User: The target is the tail terminator from Rothia: MVSAFDDPVVAAVRYLRPYVRRVEGGEPDGKDYDPDELIVIVQDGGGAGEYAYQLSDTRLTFEVRSGDRGLAADTATLVDALIRDWPYRSGGVYYRGALSRPTFSPEADRRIPAYVWTVNLSFRGHSLSV

The starting nanobody, numbered sequentially along its chain: QVQLVEYGGGSVQAGGYLRLSCVASGSVSGIFLMGWYRQAPGKERELVASIFVGGRTDYADSVKGRFTISRDNAKNTVYLQMNSLKPEDTAVYYCAAVHVEPPSELYWGQGTQVTVSS

Backbone model:
Amino acid sequence: MVSAFDDPVVAAVRYLRPYVRRVEGGEPDGKDYDPDELIVIVQDGGGAGEYAYQLSDTRLTFEVRSGDRGLAADTATLVDALIRDWPYRSGGVYYRGALSRPTFSPEADRRIPAYVWTVNLSFRGHSLSV
Amino acid sequence: QVQLVEYGGGSVQAGGYLRLSCVASGSVSGIFLMGWYRQAPGKERELVASIFVGGRTDYADSVKGRFTISRDNAKNTVYLQMNSLKPEDTAVYYCAAVHVEPPSELYWGQGTQVTVSS
């Protein structure tokens, strides 16, 4: 049996997008980017890849930035709660815990408030028929 | 268990105004966030405005300066004042409420139709 796994960053962005004004699967770039505007960034944090035949162990790193520190903090709290709720809303994802709660980690050279944390997840693969 | 009921939807001409209200009942202590979402036919549901328990608000860019979210804690009610309405504001508007302590729970109202005609 062969299992295939979806991109967990894409899955997380899709899951969050109805609830969060702006969420991206990596550092935004481009000419129309406002660095003070609230953004949620999701990135692959690694992981072992496999626990069982049909599960992938994955870490996702979240960063919430805003020129308004209170908005960044409140949004980070919301995103953390939504990710914990994700297994109850979608099959095939399991919440395994977090290394820390959202932690203040501002950009040093931009001085933009940010909260960063990493969550451990497992994702169920789908079988490839042969 | 939290129940959310929306009021105030309807039809208006472009440039007009509406005020939506959302009354929360049941286990309302511990609500961290209330907000308004909208969904036009064939489109994804999108955040319009939200208000956190501490009073901090956030708005979609498309509604900034035109819509205002506010809260009456004594009545467990959240309002959306919608001014300078445009045809693109036509959608079903949903109230939502979030508890953030485990287990996290997200509650939705049934929705109220807003139609803006030219």
């Amino acid at each position: 049996m062969v299992s295939a796994f979806d991109d967990p960053v894409v899955a997380a962005v899709r899951y969050l997008r109805p609830y969060v004004r702006r969420v991206e699967g990596g550092e935004p770039d481009g000419k129309d980017y406002d660095p003070d505007e609230l953004i949620v960034i999701v990135q692959d944090g690694g992981g072992a890849g496999e626990y069982a035949y049909q599960l992938s162990d994955t870490r996702l790193t979240f960063e919430v930035r805003s020129g308004d520190r209170g908005l960044a903090a409140d949004t980070a709290t919301l995103v953390d709660a939504l990710i914990r709720d994700w297994p109850y809303r979608s099959g095939g994802v399991y919440y395994r815990g977090a290394l820390s709660r959202p932690t203040f980690s501002p950009e040093a050279d931009r001085r933009i408030p940010a909260y960063v944390w990493t969550v451990n997840l497992s994702f169920r693969g789908h079988s490839l028929s042969v | 268990q939290v129940q959310l009921v929306e009021y105030g939807g309807g039809s208006v001409q472009a440039g007009g105004y509406l005020r939506l209200s959302c009354v929360a009942s049941g286990s309302v202590s511990g609500i961290f966030l209330m907000g308004w979402y909208r969904q036009a036919p064939g489109k994804e549901r999108e955040l319009v405005a939200s208000i956190f328990v501490g009073g901090r608000t956030d708005y979609a860019d498309s509604v900034k300066g035109r819509f205002t979210i506010s809260r009456d804690n004594a009545k467990n009610t959240v309002y959306l004042q919608m001014n300078s309405l445009k045809p693109e504001d036509t959608a079903v508007y949903y109230c939502a409420a979030v508890h953030v302590e485990p287990p996290s729970e997200l509650y939705w109202g049934q929705g109220t139709q807003v139609t803006v005609s030219s």

Expert: All structures and outcomes here are computed rather than measured, with each effect judged at the predicted interface.

User: The binder's Phe52, in CDR2, rests against the target's Asp74. How is binding affected by Phe52→Leu?

Expert: Negatively, the prediction says. No reliable pose emerges, so the new contacts are unknown. Leucine may be too small to replace the ring's broad face.

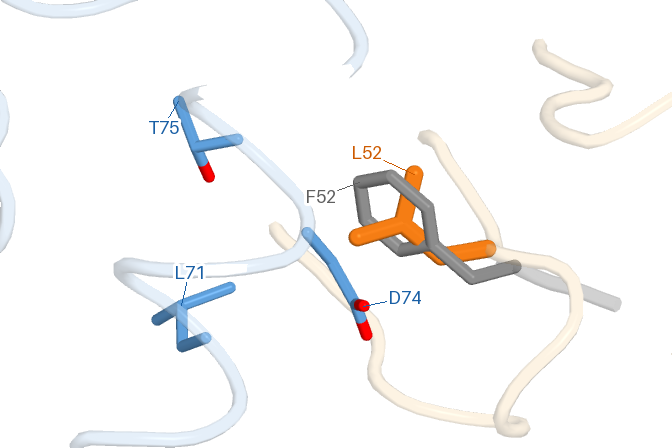
Phe52→Leu near Leu71, Asp74 and Thr75, with the old side chain gray, the new one orange and target residues blue. In every panel, a dashed line is a polar contact in that particular model; the discussion ignores those that don't recur across predictions.

User: In CDR3, Ser104 hydrogen-bonds to the backbone of target Ala81, and Leu106 lies against target Tyr19 and Arg89. Which way does Ser104→Asp + Leu106→Thr push binding?

Expert: Downward, as modelled, and the placement is uncertain. Aspartate might repel the target's Asp85, or threonine might offer too little nonpolar surface; the two effects can't be separated.

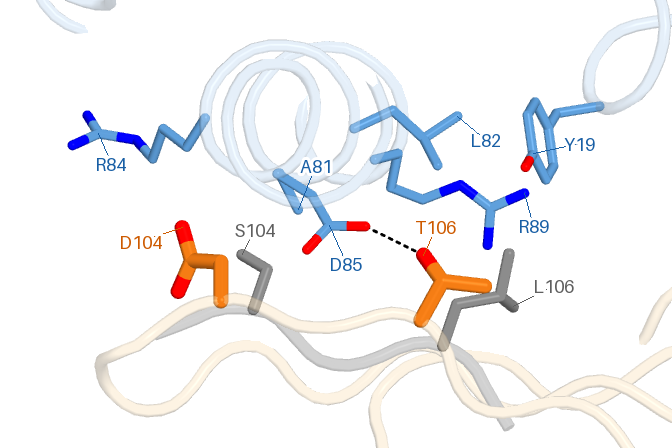
Ser104→Asp + Leu106→Thr near target Tyr19, Ala81, Asp85 and Arg89.

User: Is Phe52→Lys, replacing the ring beside target Asp74, harmful or helpful?

Expert: It is predicted to be harmful, with no trustworthy pose. Lysine could in principle pair with the aspartate, but apparently charge can't substitute for the ring's packing.

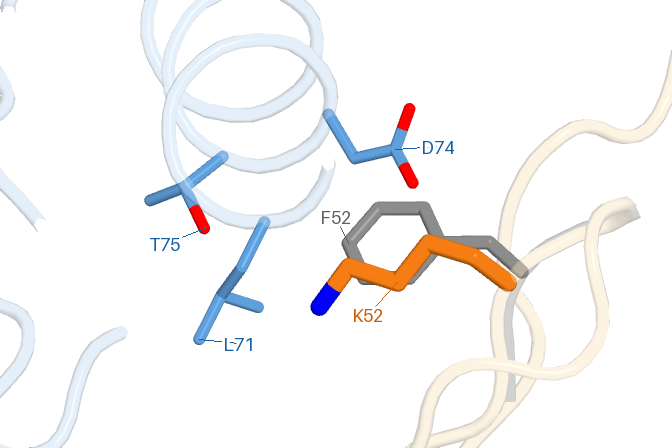
Phe52→Lys near target Leu71, Asp74 and Thr75.

User: Asp58 in CDR2 forms a salt bridge with target Arg21. How would Asp58→Asn change engagement?

Expert: It weakens predicted engagement and leaves the pose in doubt. Asparagine is similar in size but neutral, which suggests the charge matters.

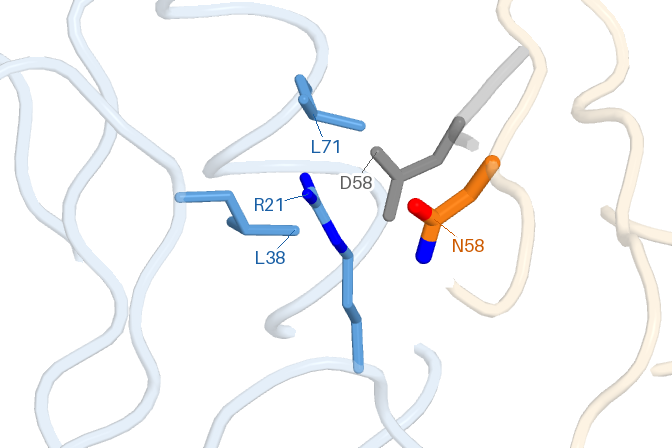
Asp58→Asn near target Arg21, Leu38 and Leu71.

User: Val98 in CDR3 contacts Leu78 on a target helix. What does Val98→Pro do to the thermodynamic favorability of binding?

Expert: The computed favorability goes down, and no clear pose forms. Proline may disturb both that hydrophobic contact and the backbone at the loop's base.

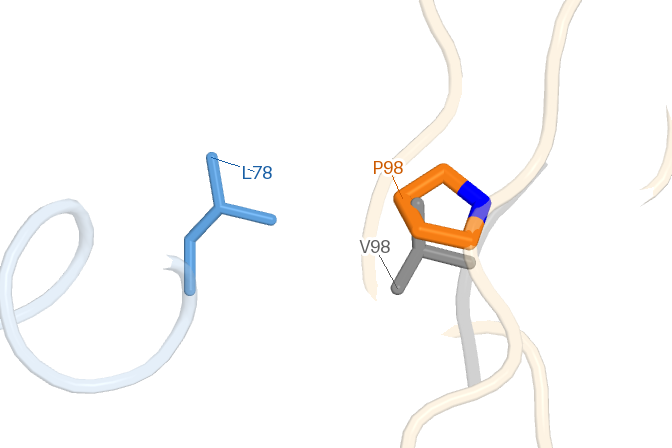
Val98→Pro near target Leu78, laid onto the earlier design's pose.

User: Arg56 in CDR2 makes a salt bridge with target Asp68 and lies along Gly70 and Leu71. Suppose Arg56→Asp were introduced?

Expert: Binding is expected to weaken. The pose is unreliable, but a short acid would plausibly repel Asp68 and lose the packing.

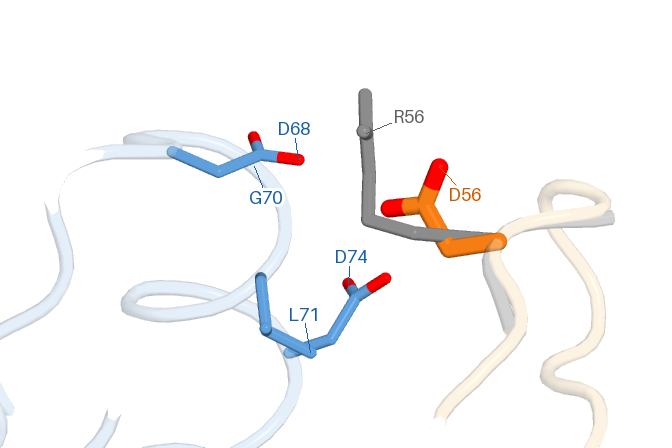
Arg56→Asp near target Asp68, Gly70 and Leu71, laid onto the earlier design's pose.

User: How is binding affected by Arg56→Gln, at that same bridge to target Asp68?

Expert: Negatively in the model, again without a settled pose. Glutamine brings no repulsion, so losing arginine's charge or reach seems costly in itself.

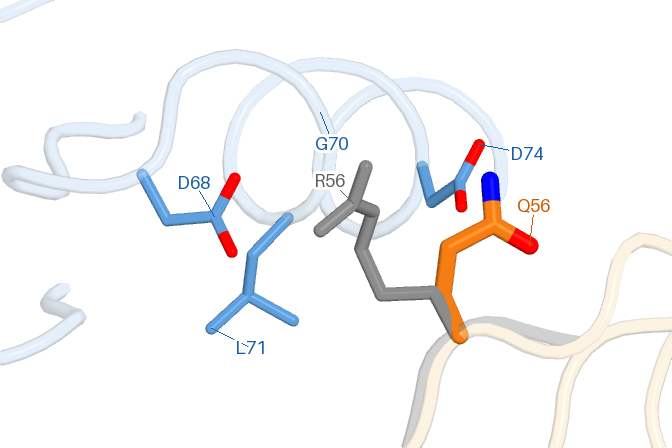
Arg56→Gln near target Asp68, Gly70 and Leu71, laid onto the earlier design's pose.

User: While Arg56 pairs with target Asp68, CDR3's Glu105 only grazes target Arg89. In which direction does Arg56→Lys + Glu105→Asp move binding?

Expert: Downward, by prediction, with the docking unresolved. Both charges are kept, so reach or shape may matter, though either mutation could be responsible.

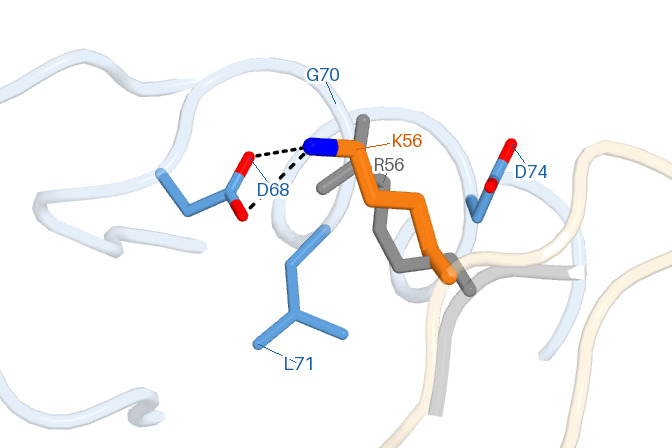
Arg56→Lys near target Asp68, Gly70, Leu71 and Asp74.

User: Phe32 in CDR1 sits against target Asp74 and Thr77. Does Phe32→Leu harm or help the complex?

Expert: It harms the modelled complex, which has no dependable pose. Leucine probably covers less of the target helix than the ring does.

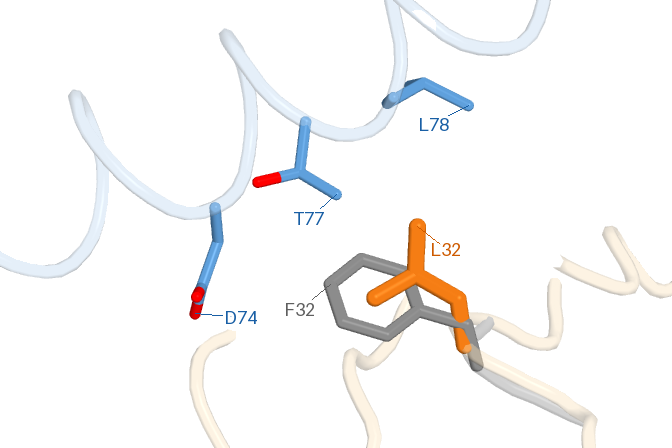
Phe32→Leu near target Asp74, Thr77 and Leu78.

User: The binder's Phe52 meets target Asp74, and its Leu106 meets Tyr19 and Arg89. How would Phe52→Gln + Leu106→Met change engagement?

Expert: Predicted engagement weakens, and the contacts are uncertain. Losing the ring fits the earlier rounds at 52, but methionine may contribute too.

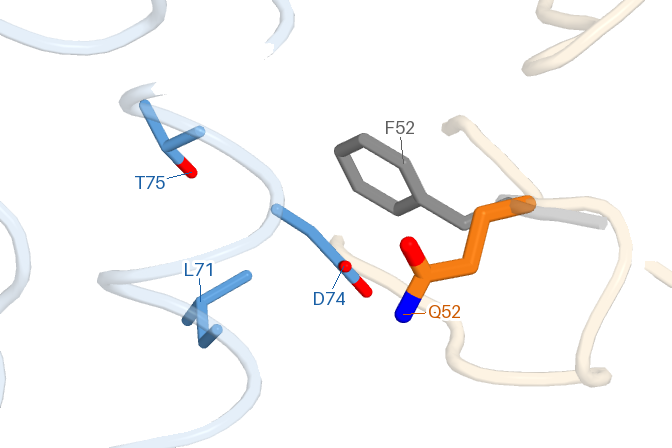
Phe52→Gln near target Leu71, Asp74 and Thr75, laid onto the earlier design's pose.

User: How does Phe52→Ile, again beside target Asp74, affect the favorability of binding?

Expert: The computed favorability falls, with no convincing placement. As with leucine, hydrophobicity alone seems insufficient without the large, flat ring.

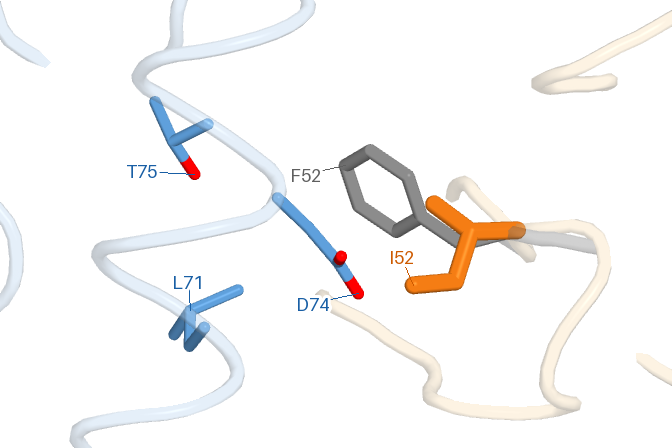
Phe52→Ile near target Leu71, Asp74 and Thr75, laid onto the earlier design's pose.

User: The binder's Val98 touches target Leu78, and its Leu106 touches Tyr19 and Arg89. What would happen with Val98→Lys + Leu106→Phe?

Expert: Binding would probably weaken, according to the model, and the pose is doubtful. A charge beside Leu78 could be costly, or the ring might not fit. The starting sequence is still the working design.

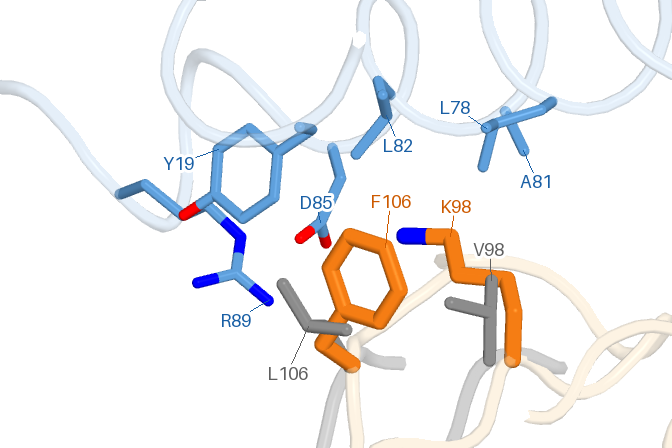
Val98→Lys + Leu106→Phe near target Tyr19, Leu78, Leu82 and Arg89.

User: How is binding affected by Leu106→Phe alone, at that contact with target Tyr19 and Arg89?

Expert: Positively, by a large predicted margin, and this becomes the working design. Phe106 keeps both contacts and also reaches target Leu78 and Leu82, probably filling a hydrophobic patch more fully. The binder's Tyr37 gains a hydrogen bond to the backbone of target Tyr19, and its Asp58 now also packs against Arg21. This points to Val98→Lys as the liability in the previous round.

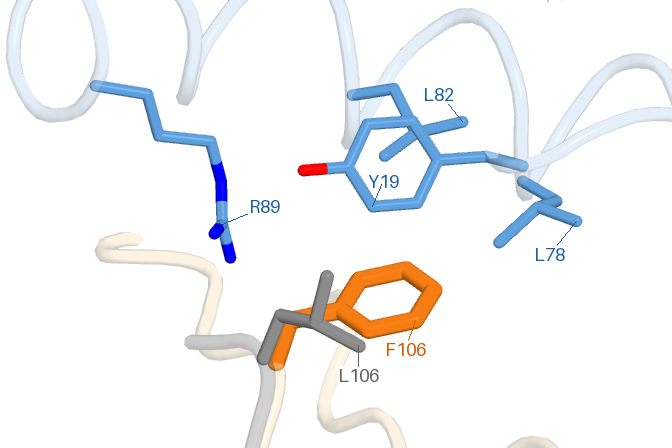
Leu106→Phe near target Tyr19, Leu78, Leu82 and Arg89.

User: In CDR2, Phe52 starts out against target Asp74, and Tyr59 makes a backbone hydrogen bond with target Arg21. Which way does Phe52→Asn + Tyr59→Asp push binding?

Expert: Sharply downward from the working design, in the prediction, with no credible pose. Losing the ring is a likely cause, though the acid at 59 may share the blame. Neither mutation is kept.

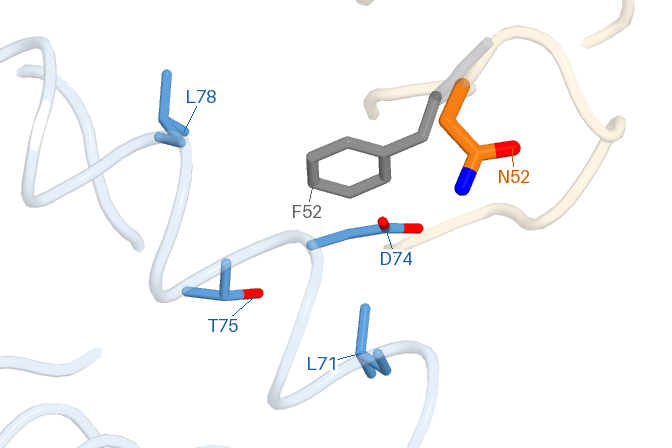
Phe52→Asn near target Leu71, Asp74, Thr75 and Leu78, laid onto the earlier design's pose.

User: In CDR3, Pro102 just brushes target Arg84, while Phe106 contacts Tyr19, Leu78, Leu82 and Arg89. Is Pro102→Asn + Phe106→Leu harmful or helpful?

Expert: Helpful, as predicted, and both are carried into the working design. Asn102 only skims target Asp85, and Leu106 retains just Tyr19. The binder's Phe32 shifts from Asp74 to Leu78, its Tyr37 leaves Tyr19 to hydrogen-bond with the backbone of Pro18, and its Leu47 meets Arg21. The mutated residues' own contacts don't explain the gain; removing proline may let the loop settle differently.

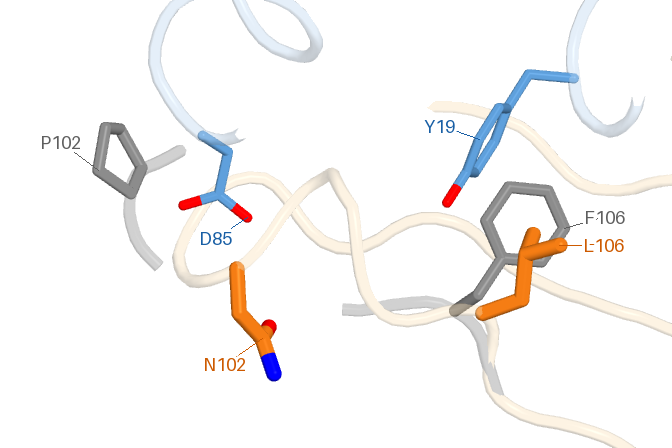
Pro102→Asn + Phe106→Leu near target Tyr19 and Asp85, with the old binder laid onto the new pose.

User: Which design is best overall?

Expert: That last one, with a confidently modelled interface and far better predicted binding than the start: QVQLVEYGGGSVQAGGYLRLSCVASGSVSGIFLMGWYRQAPGKERELVASIFVGGRTDYADSVKGRFTISRDNAKNTVYLQMNSLKPEDTAVYYCAAVHVENPSELYWGQGTQVTVSS

With Leu106 restored, Pro102→Asn is its only difference from the start, so that mutation accounts for the net gain.

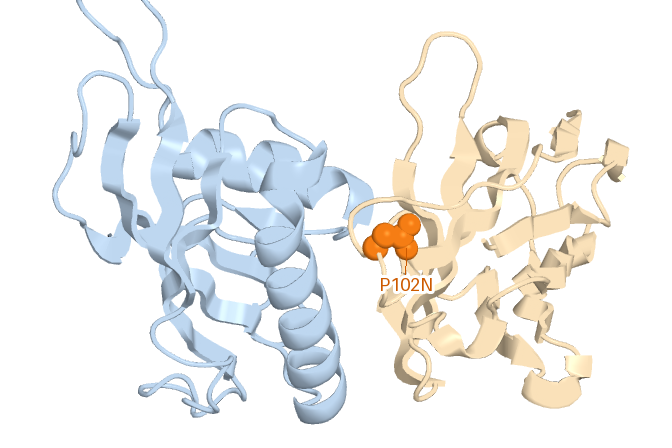
The final complex, target pale blue and binder pale orange, with the side chain that differs from the start as orange spheres.

User: What does this target want from a binder?

Expert: The predictions favor aromatic rings against the target helix running from Leu71 to Leu78, supplied by the binder's Phe32 and Phe52, with nonpolar Leu33 also on Leu78. They favor matched charges nearby: Arg56 for target Asp68, and the acids Asp58 and Asp61 for target Arg21.

In CDR3, they favor asparagine over proline at 102 when 106 is leucine. In that design, the small, polar Ser104 hydrogen-bonds to target Asp85 and Arg89, and Glu105 forms a salt bridge with Arg89. Position 106 suits a hydrophobic side chain against target Tyr19. Phenylalanine does better there alongside Pro102, but is untested with Asn102.

The predictions argue against giving up the rings at 32 and 52, neutralizing 56 or 58, reversing the charge at 56, or replacing Val98 with proline or lysine.